User: The target is an ABM domain-containing protein from Actinomycetes, possibly just one domain of it, and the binder is an antibody Fv. Where do they meet?

Target: MIRIRGELVCADAAESDAVDHHLPEHAERTRAEPGCLAFEVVPTADPLVWRVDELFRDDDAVGAHRERMDGSAWARATAGIERRYAQVVTEAETG

Starting design: VH: QVQLVQSGAEVKKPGASVKVSCKAFGYTFTSYLIHWVRQAPGQGLEWVGWIIPNNGFTNYAQKFQGRVTMTRDTSISTAYMELSRLRSDDTAVYYCAREDKYSWGLDIWGQGTMVTVSS VL: DIQMTQSPSSVSASVGDRVTIACRASESISTFLNWYQQRPGKAPQLLIYAASTLQSGVPSRFSGSGSGTDFTLTINSLQPEDFATYYCQQDAFLPGTFGGGTKLEIK

Predicted structure:
């Protein structure tokens, strides 16, 4: 499993409003991906900062997610927003 | 009131199994991860694993892989942890805790379940 | 796995004192660090998340600081109810790991 945690750090209210506006569709599509096990983007106490928490089955699932996102309304609307991600530690699923 | 209520204390012999329950109240059970954390007498906190109640996916600490099984019943908002092939060093208080999606911290803990393994 | 080292393992202090507890991660964890308080015979309680943000209902005499590998929990003006063991936990990487704990004894 691969867990990706991070923050979207908006420069101003316009960027934060773009996150808020596009998030419902982006979250719905992401959760519909076969390899997405959990997906959350939530506001923080800072109105310019959003916390991102993503869980994927494996590296192929992360790749599929990034490929689907490329050229999406979400990707275009949030392209300029600073992203701070913690590096993900993977654990192989074993029986 | 948001809370997690665990099953009562257990006394087991080595080689047996134990199944601890954790019932959620006051929030949407399927919206938050449940962690299991244990604490041997006089010792620190040790992470056992977590479960995603919405889909049943689990992740276990390597130390417990092959001996622990975490499940849930979403119809009664209850998570379970079963530990098999018990030995004396499994004697501990076992906690369930909710991972808050806003803080990522374990913001709600059950009261703990003492499991004693003695011959 | 990320190793979390707490120091000191125990500390004795008087009511009204300022106490500082350290937590060090074996690798950078950014600000993804939580602090828990565990009173004797009780479950742990979340005290601080994101290194420095107080959980709702936590008294302002508690504060957290740090980023990367070095973190501190500070209690200003120690109260009798602060007698407890304190744990740090990183939540940047799987598995989320706890520090060894710091037992705070009052008097």
């Amino acid at each position: 499993m691969i867990r990706i945690r991070g923050e979207l750090v908006c420069a101003d209210a316009a960027e934060s409003d773009a996150v808020d506006h596009h998030l419902p569709e982006h979250a719905e599509r992401t959760r519909a991906e076969p390899g997405c096990l959990a997906f959350e983007v939530v506001p923080t106490a800072d109105p310019l900062v959003w916390r991102v928490d993503e869980l994927f089955r494996d590296d192929d699932a992360v790749g599929a997610h990034r490929e689907r996102m490329d050229g999406s309304a979400w990707a275009r609307a949030t392209a300029g927003i600073e992203r701070r991600y913690a590096q993900v530690v993977t654990e192989a699923e074993t029986g | 009131q948001v809370q997690l209520v665990q099953s009562g204390a257990e006394v087991k012999k080595p080689g047996a199994s134990v199944k601890v329950s954790c019932k959620a109240f006051g929030y949407t059970f399927t919206s938050y991860l449940i962690h299991w954390v244990r604490q041997a007498p006089g010792q620190g906190l040790e992470w056992v694993g977590w479960i995603i109640p919405n889909n049943g996916f689990t992740n276990y600490a390597q130390k417990f892989q092959g001996r622990v099984t975490m499940t849930r019943d979403t119809s009664i908002s209850t998570a379970y942890m079963e530990l098999s092939r018990l030995r004396s060093d499994d004697t501990a208080v076992y906690y369930c805790a909710r991972e808050d999606k806003y803080s990522w911290g374990l913001d709600i803990w059950g009261q703990g379940t003492m499991v004693t393994v003695s011959s | 796995d990320i190793q979390m080292t707490q120091s000191p393992s125990s500390v004795s202090a008087s009511v009204g004192d300022r106490v500082t507890i350290a937590c060090r991660a074996s690798e950078s964890i950014s600000t993804f660090l939580n602090w828990y308080q565990q009173r004797p015979g009780k479950a742990p309680q979340l005290l601080i998340y994101a290194a420095s943000t107080l959980q709702s209902g936590v008294p302002s005499r508690f504060s957290g600081s740090g980023s990367g590998t070095d973190f501190t929990l500070t209690i200003n003006s120690l109260q009798p109810e602060d007698f407890a063991t304190y744990y740090c936990q990183q939540d940047a990487f799987l598995p989320g790991t706890f520090g060894g704990g710091t037992k705070l004894e009052i008097k």

Advisor: The site lies mostly on the target's strands. Every structure here is modeled, so read each effect on binding as a prediction, not a measurement. H: and L: mark the binder's heavy and light chains, target residues have no prefix, and numbering is sequential along each chain.

At the start, H:Glu99 forms salt bridges with Arg3 and Arg5, while H:Trp104 rests against Arg5, Arg51 and Asp53. H:Trp50, H:Ile52 and H:Phe57 cover a hydrophobic patch made of Met1, Leu37 and Leu55.

User: The first trial swaps L:Leu94 to Ser. What happens?

Advisor: The variant is predicted to bind worse, so the start remains the working design. In CDR-L3, leucine lies against Arg3. Serine may be too short to keep that contact, but the modeled pose is too uncertain to tell.

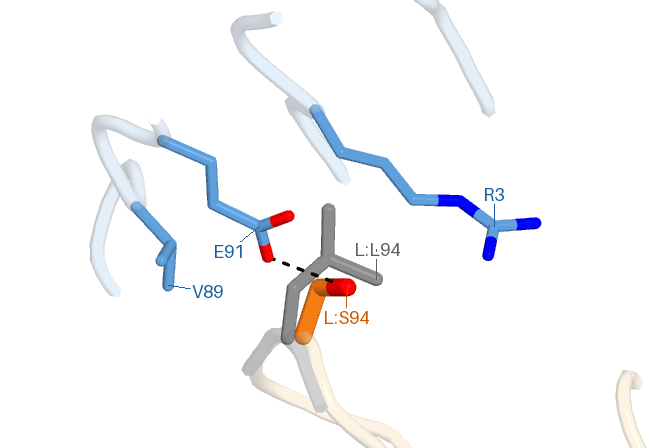
L:Leu94 to Ser near Arg3, Val89 and Glu91, with the old side chain gray, the new one orange and target residues blue. Throughout, dashed lines are the polar contacts of just the one model drawn; the text counts only contacts that most of the models share.

User: What about H:Leu33 to Phe with H:Tyr102 to Gln?

Advisor: This pair is predicted to bind far better and becomes the working design. In CDR-H1, leucine only grazes Arg3, whereas the broader phenylalanine packs against Arg3 and Ala38. In CDR-H3, glutamine gives up tyrosine's contact with Val42, hydrogen-bonds to the Pro43 backbone and meets Thr44, keeping its own backbone bond to Arg51.

Fuller packing and the added hydrogen bond plausibly outweigh losses elsewhere, including the salt bridge from L:Asp91 to Arg5. Neither swap can take the credit alone.

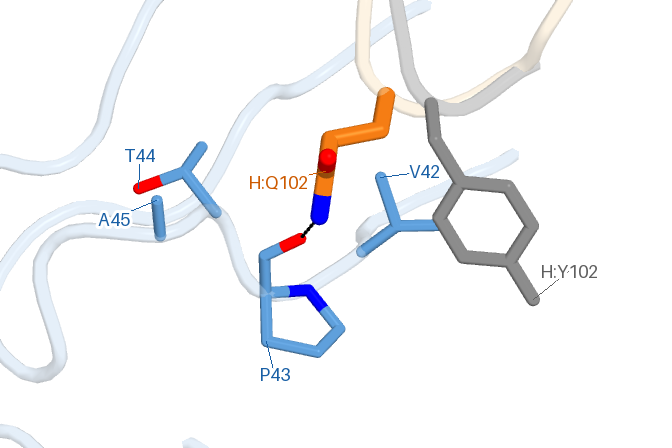
H:Tyr102 to Gln, with Val42, Pro43 and Thr44.

User: And H:Phe57 to Met with H:Trp104 to Tyr?

Advisor: That combination is predicted to bind far worse and is dropped. In the working design, H:Phe57 of CDR-H2 covers Leu37 and Arg57, and H:Trp104 of CDR-H3 spans Arg5, Gly6 and Arg51. Both replacements offer less flat surface, which may matter, though the variant cannot be placed reliably.

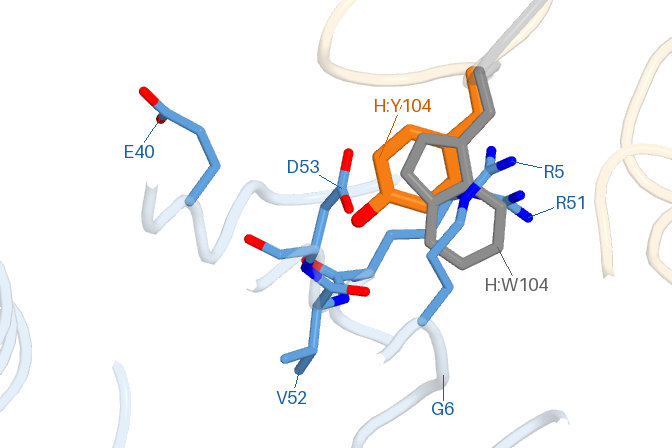
H:Trp104 to Tyr, with Arg5, Gly6, Arg51 and Asp53.

User: How does L:Phe93 to Tyr fare?

Advisor: It is predicted to bind about as well, and phenylalanine stays. Either ring at this CDR-L3 position lies against Gln87 and Val89, so the hydroxyl seems to add little.

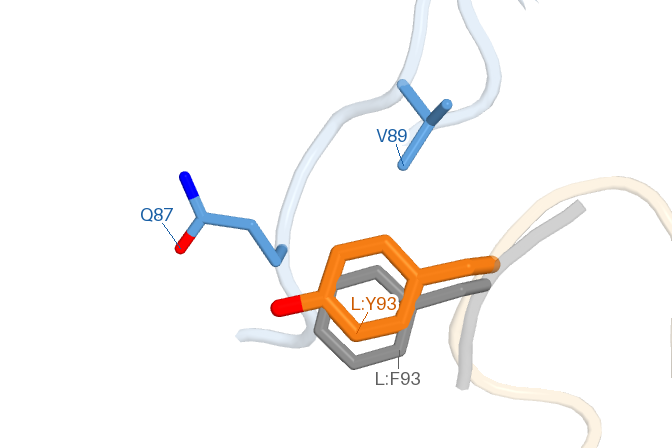
L:Phe93 to Tyr beside Gln87 and Val89.

User: What does L:Ala92 to Phe do?

Advisor: With this swap the design is predicted to bind far worse, so alanine stays. Alanine in CDR-L3 just brushes Ala86, Gln87 and Val89. Phenylalanine packs against Ala86, but H:Phe33 loses Arg3 and H:Trp104 trades Gly6 for Asp53. The bulky ring may nudge the wider interface out of position.

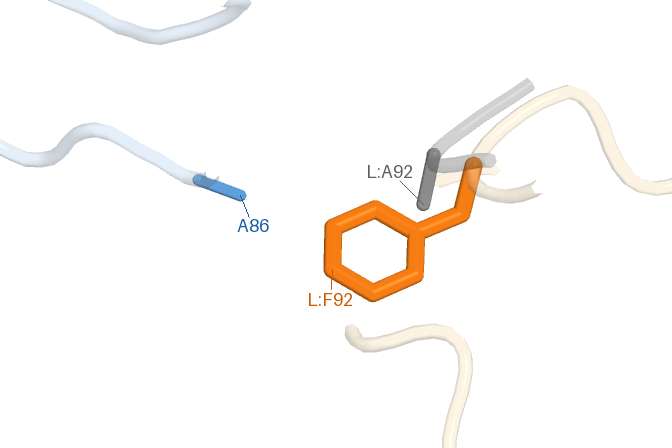
L:Ala92 to Phe beside Ala86.

User: Suppose we combine H:Phe57 to Leu, L:Asp91 to Tyr and L:Leu94 to Phe?

Advisor: The result is predicted to bind far worse, and none is kept. H:Leu57 holds Leu37 but loses Arg57. In CDR-L3, L:Tyr91 keeps the backbone hydrogen bond to Arg5 and adds packing there, while L:Phe94 leaves Arg3 and Val89 for Glu91. H:Trp50 also loses Leu55. New contacts, including a hydrogen bond from H:Trp104 to Asp53, apparently do not compensate.

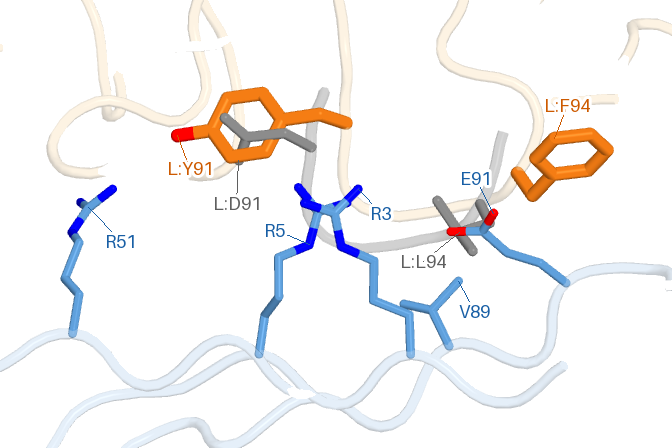
L:Leu94 to Phe and L:Asp91 to Tyr, with Arg3, Arg5, Val89 and Glu91.

User: What about H:Phe57 to Lys, H:Glu99 to Gln and H:Trp104 to Glu?

Advisor: This variant is predicted to bind far worse and is set aside. It has no trustworthy pose, so its contacts are unknown. Chemically, it removes aromatic surface from both CDR-H2 and CDR-H3 and neutralizes the glutamate that pairs with Arg3 and Arg5. Any of these could contribute.

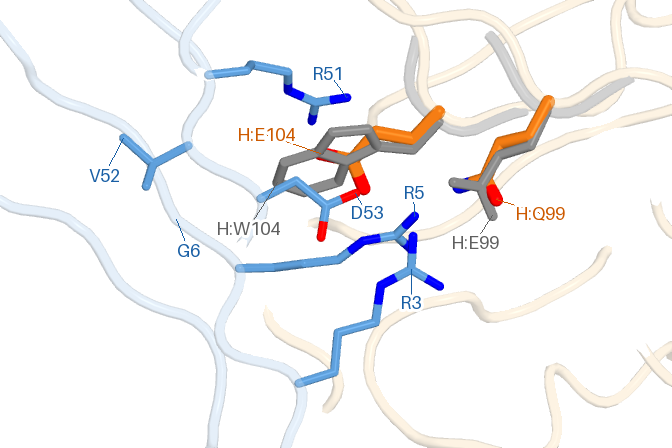
H:Trp104 to Glu and H:Glu99 to Gln, overlaid on the working design's pose, with Arg3, Arg5, Arg51 and Asp53.

User: And L:Phe32 to Ile, L:Asp91 to Thr and L:Leu94 to Asn?

Advisor: Together they give a design predicted to bind better, and all three carry forward. In CDR-L1, isoleucine contacts Arg5 where phenylalanine contacts Ala86. Threonine preserves the backbone bond to Arg5, and asparagine only skims Arg3, giving up leucine's packing against Arg3 and Val89.

Elsewhere, H:Asn59 gains Met1 and H:Trp104 gains Val52 and Asp53. The heavy chain may settle more closely, but this trial cannot say which swap helps.

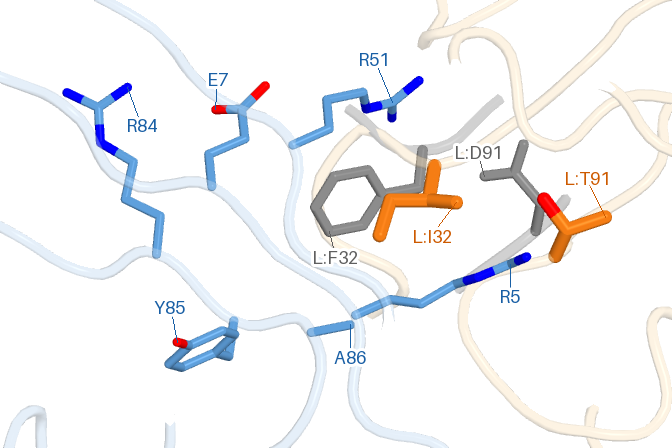
L:Phe32 to Ile and L:Asp91 to Thr, with Arg5, Glu7 and Ala86.

User: What happens with H:Ser103 to Tyr?

Advisor: The tyrosine version is predicted to bind worse, so serine stays. This CDR-H3 serine makes only light contact with Arg51, whereas tyrosine packs against it. The contacts do not explain the decline.

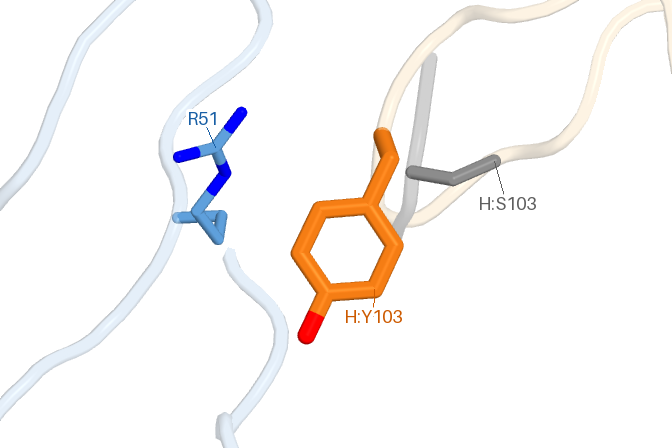
H:Ser103 to Tyr beside Arg51.

User: How about L:Ile32 to Phe?

Advisor: Restoring the starting residue yields a new working design, predicted to bind better. Isoleucine touches Arg5, while the ring reaches across Gly6, Glu7 and Ala86, probably outweighing the loss of H:Trp104's contact with Val52. This suggests that the earlier light-chain gain comes from L:Thr91, L:Asn94 or both, despite the isoleucine.

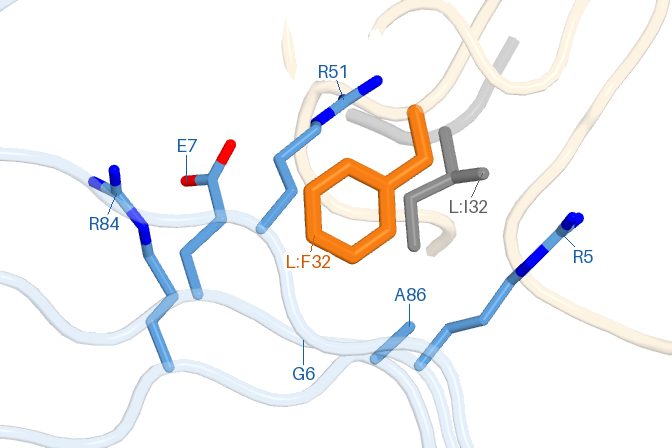
L:Ile32 to Phe, with Arg5, Gly6, Glu7 and Ala86.

User: What follows from H:Asn55 to Asp with H:Trp104 to Pro?

Advisor: The pair is predicted to bind far worse and is dropped. H:Asn55 in CDR-H2 hydrogen-bonds to the Leu37 backbone, and aspartate lacks its amide donor. Proline has little of tryptophan's reach over Arg5, Gly6, Arg51 and Asp53, and it constrains the loop. Without a dependable pose, these remain possible explanations.

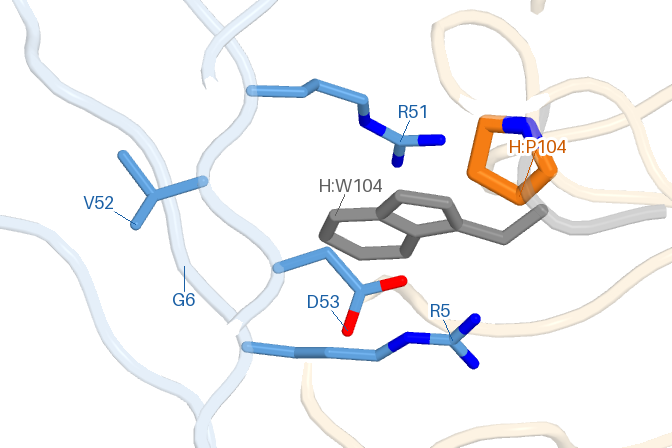
H:Trp104 to Pro, overlaid on the working design's pose, with Arg5, Gly6, Arg51 and Asp53.

User: And H:Phe57 to Ile, H:Glu99 to Ser and H:Ser103 to Gly?

Advisor: This set is predicted to bind far worse, leaving the working design unchanged. The original residues supply packing against Met1 and Leu37, salt bridges to Arg3 and Arg5, and a backbone bond to Arg51. The variant adopts a different pose, with isoleucine grazing Asp17 and Asp20, serine near Pro47, and glycine near Asp46 and Leu48. Perhaps too little remains to hold the original arrangement.

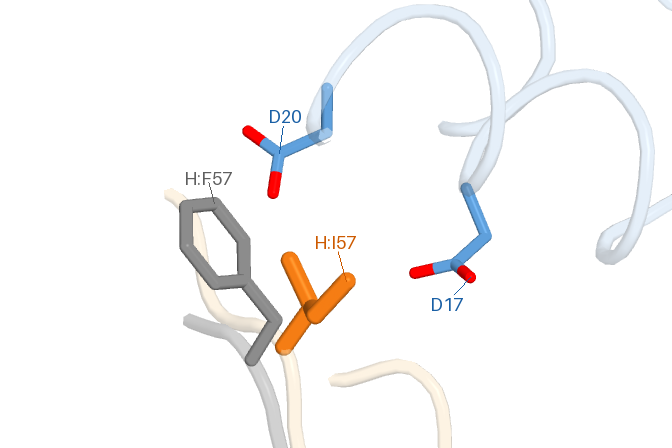
H:Phe57 to Ile near Asp17 and Asp20, with the working design overlaid on the variant's pose.

User: What about H:Phe57 to Tyr, H:Lys101 to Leu and L:Thr91 to Asp?

Advisor: That variant is predicted to bind far worse and is not kept. Tyrosine still covers Met1 and Leu37, and aspartate retains the backbone bond to Arg5. In CDR-H3, leucine touches Glu40 but cannot form lysine's salt bridge with it. The missing charge is a plausible cause, though it is not isolated, and H:Ile52 and L:Asn94 also lose their packing.

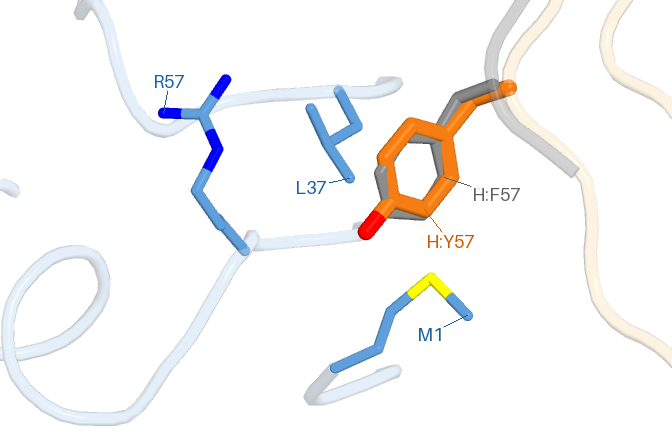
H:Phe57 to Tyr, with Met1, Leu37 and Arg57.

User: How does L:Asn94 to Gln compare?

Advisor: With the longer amide, the design is predicted to bind worse, so asparagine stays. In the working design asparagine now packs against Arg3, as does glutamine in the variant, where H:Lys101 also gains Val42. These contacts offer no clear reason for the difference.

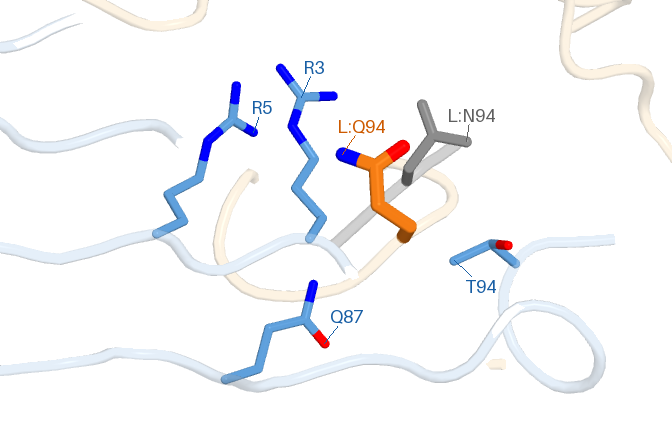
L:Asn94 to Gln, with Arg3, Arg5 and Gln87.

User: And H:Ser103 to Phe with L:Thr91 to Ser?

Advisor: This combination is predicted to bind far worse, and both swaps are dropped. The existing residues hydrogen-bond through their backbones to Arg51 and Arg5, respectively. Adding a ring to one and removing a methyl group from the other might disturb the loops, but the variant's placement is too doubtful to confirm that.

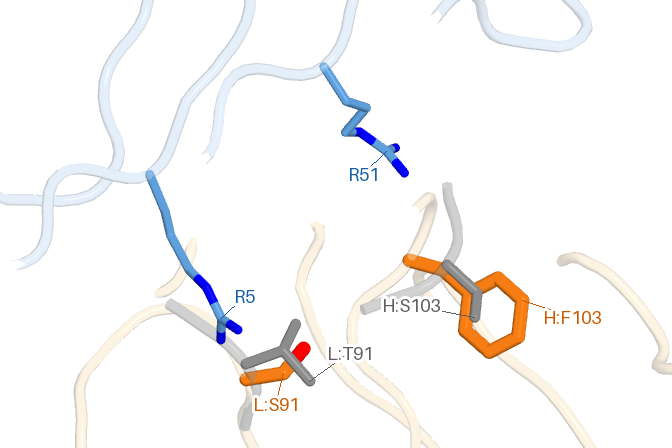
L:Thr91 to Ser and H:Ser103 to Phe, with Arg5 and Arg51.

User: What does L:Ala92 to Ser do?

Advisor: It is predicted to bind worse, so alanine remains. Both residues lightly touch Ala86 and Gln87, with serine brushing Val89 in place of Arg5, and L:Phe93 gains Val89. That explains little, although a hydroxyl may be costly to accommodate without a hydrogen-bond partner.

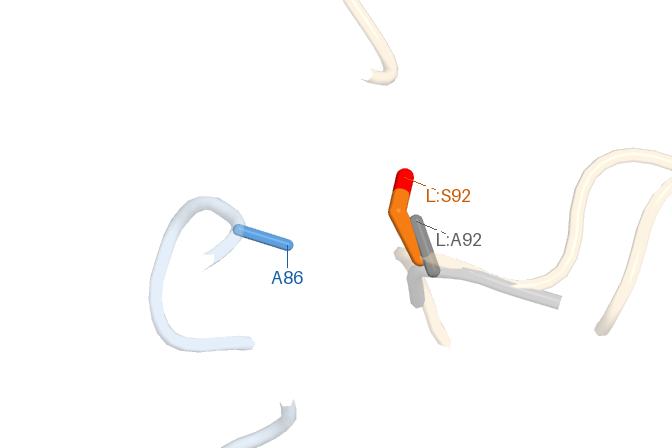
L:Ala92 to Ser beside Ala86.

User: What about H:Phe33 to Asp with H:Glu99 to Gln?

Advisor: The variant is predicted to bind far worse and is set aside. Aspartate forms a salt bridge with Arg3 but sacrifices the ring's packing against Arg3, Ala38 and Leu55. Glutamine removes a like-charge approach to Asp53, yet replaces the salt bridges to Arg3 and Arg5 with a hydrogen bond to Arg5. Relocating the charge apparently cannot repay the combined losses.

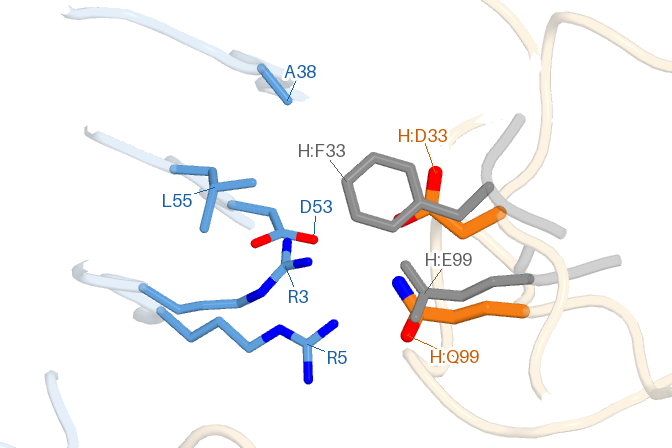
H:Glu99 to Gln and H:Phe33 to Asp, with Arg3, Arg5, Ala38, Asp53 and Leu55.

User: And H:Phe33 to His, H:Ser103 to Asn and L:Phe32 to Glu?

Advisor: This set is predicted to bind far worse, and none carries forward. No reliable pose emerges. Polar groups replace both phenylalanines, and L:Glu32 could face repulsion from Glu7, which the ring contacts. Whether H:Asn103 keeps the backbone bond to Arg51 is unknown.

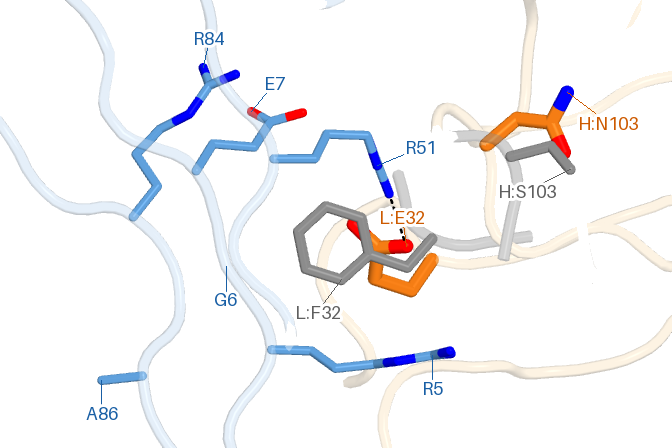
L:Phe32 to Glu and H:Ser103 to Asn, with Gly6, Glu7, Arg51 and Ala86.

User: Which design ranks highest overall?

Advisor: It is the one carrying H:Leu33 to Phe, H:Tyr102 to Gln, L:Asp91 to Thr and L:Leu94 to Asn. It is predicted to bind far better than the start, and its interface is modeled with confidence.

Final design: VH: QVQLVQSGAEVKKPGASVKVSCKAFGYTFTSYFIHWVRQAPGQGLEWVGWIIPNNGFTNYAQKFQGRVTMTRDTSISTAYMELSRLRSDDTAVYYCAREDKQSWGLDIWGQGTMVTVSS VL: DIQMTQSPSSVSASVGDRVTIACRASESISTFLNWYQQRPGKAPQLLIYAASTLQSGVPSRFSGSGSGTDFTLTINSLQPEDFATYYCQQTAFNPGTFGGGTKLEIK

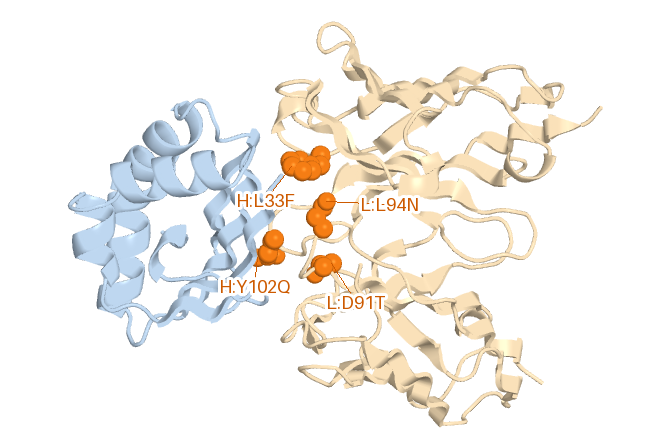
The whole final complex, with the target pale blue, the binder pale orange and side chains that differ from the start as orange spheres.

User: So what does this target want from a binder?

Advisor: The predictions favor broad aromatic side chains across the strands: H:Phe33 over Arg3, Ala38 and Leu55, H:Trp104 over Arg5 and Arg51, and L:Phe32 over Gly6, Glu7 and Ala86. H:Trp50, H:Ile52 and H:Phe57 cover the hydrophobic patch. Of these, only L:Phe32 is supported by a swap made alone.

The favored design also matches charges, with acidic H:Glu99 facing Arg3 and Arg5 and basic H:Lys101 facing Glu40. Amides at H:Asn55 and H:Gln102 reach the target's backbone. In CDR-L3, the predictions prefer L:Thr91 and L:Asn94 as a pair beside Arg5 and Arg3, and accept either Phe or Tyr at L:93.

They argue against a large ring in place of H:Ser103, added bulk or a hydroxyl at L:Ala92, and Ser or Gln at L:94. Above all, they disfavor combinations that strip away the heavy chain's aromatic packing or salt bridges, even when new contacts appear in exchange.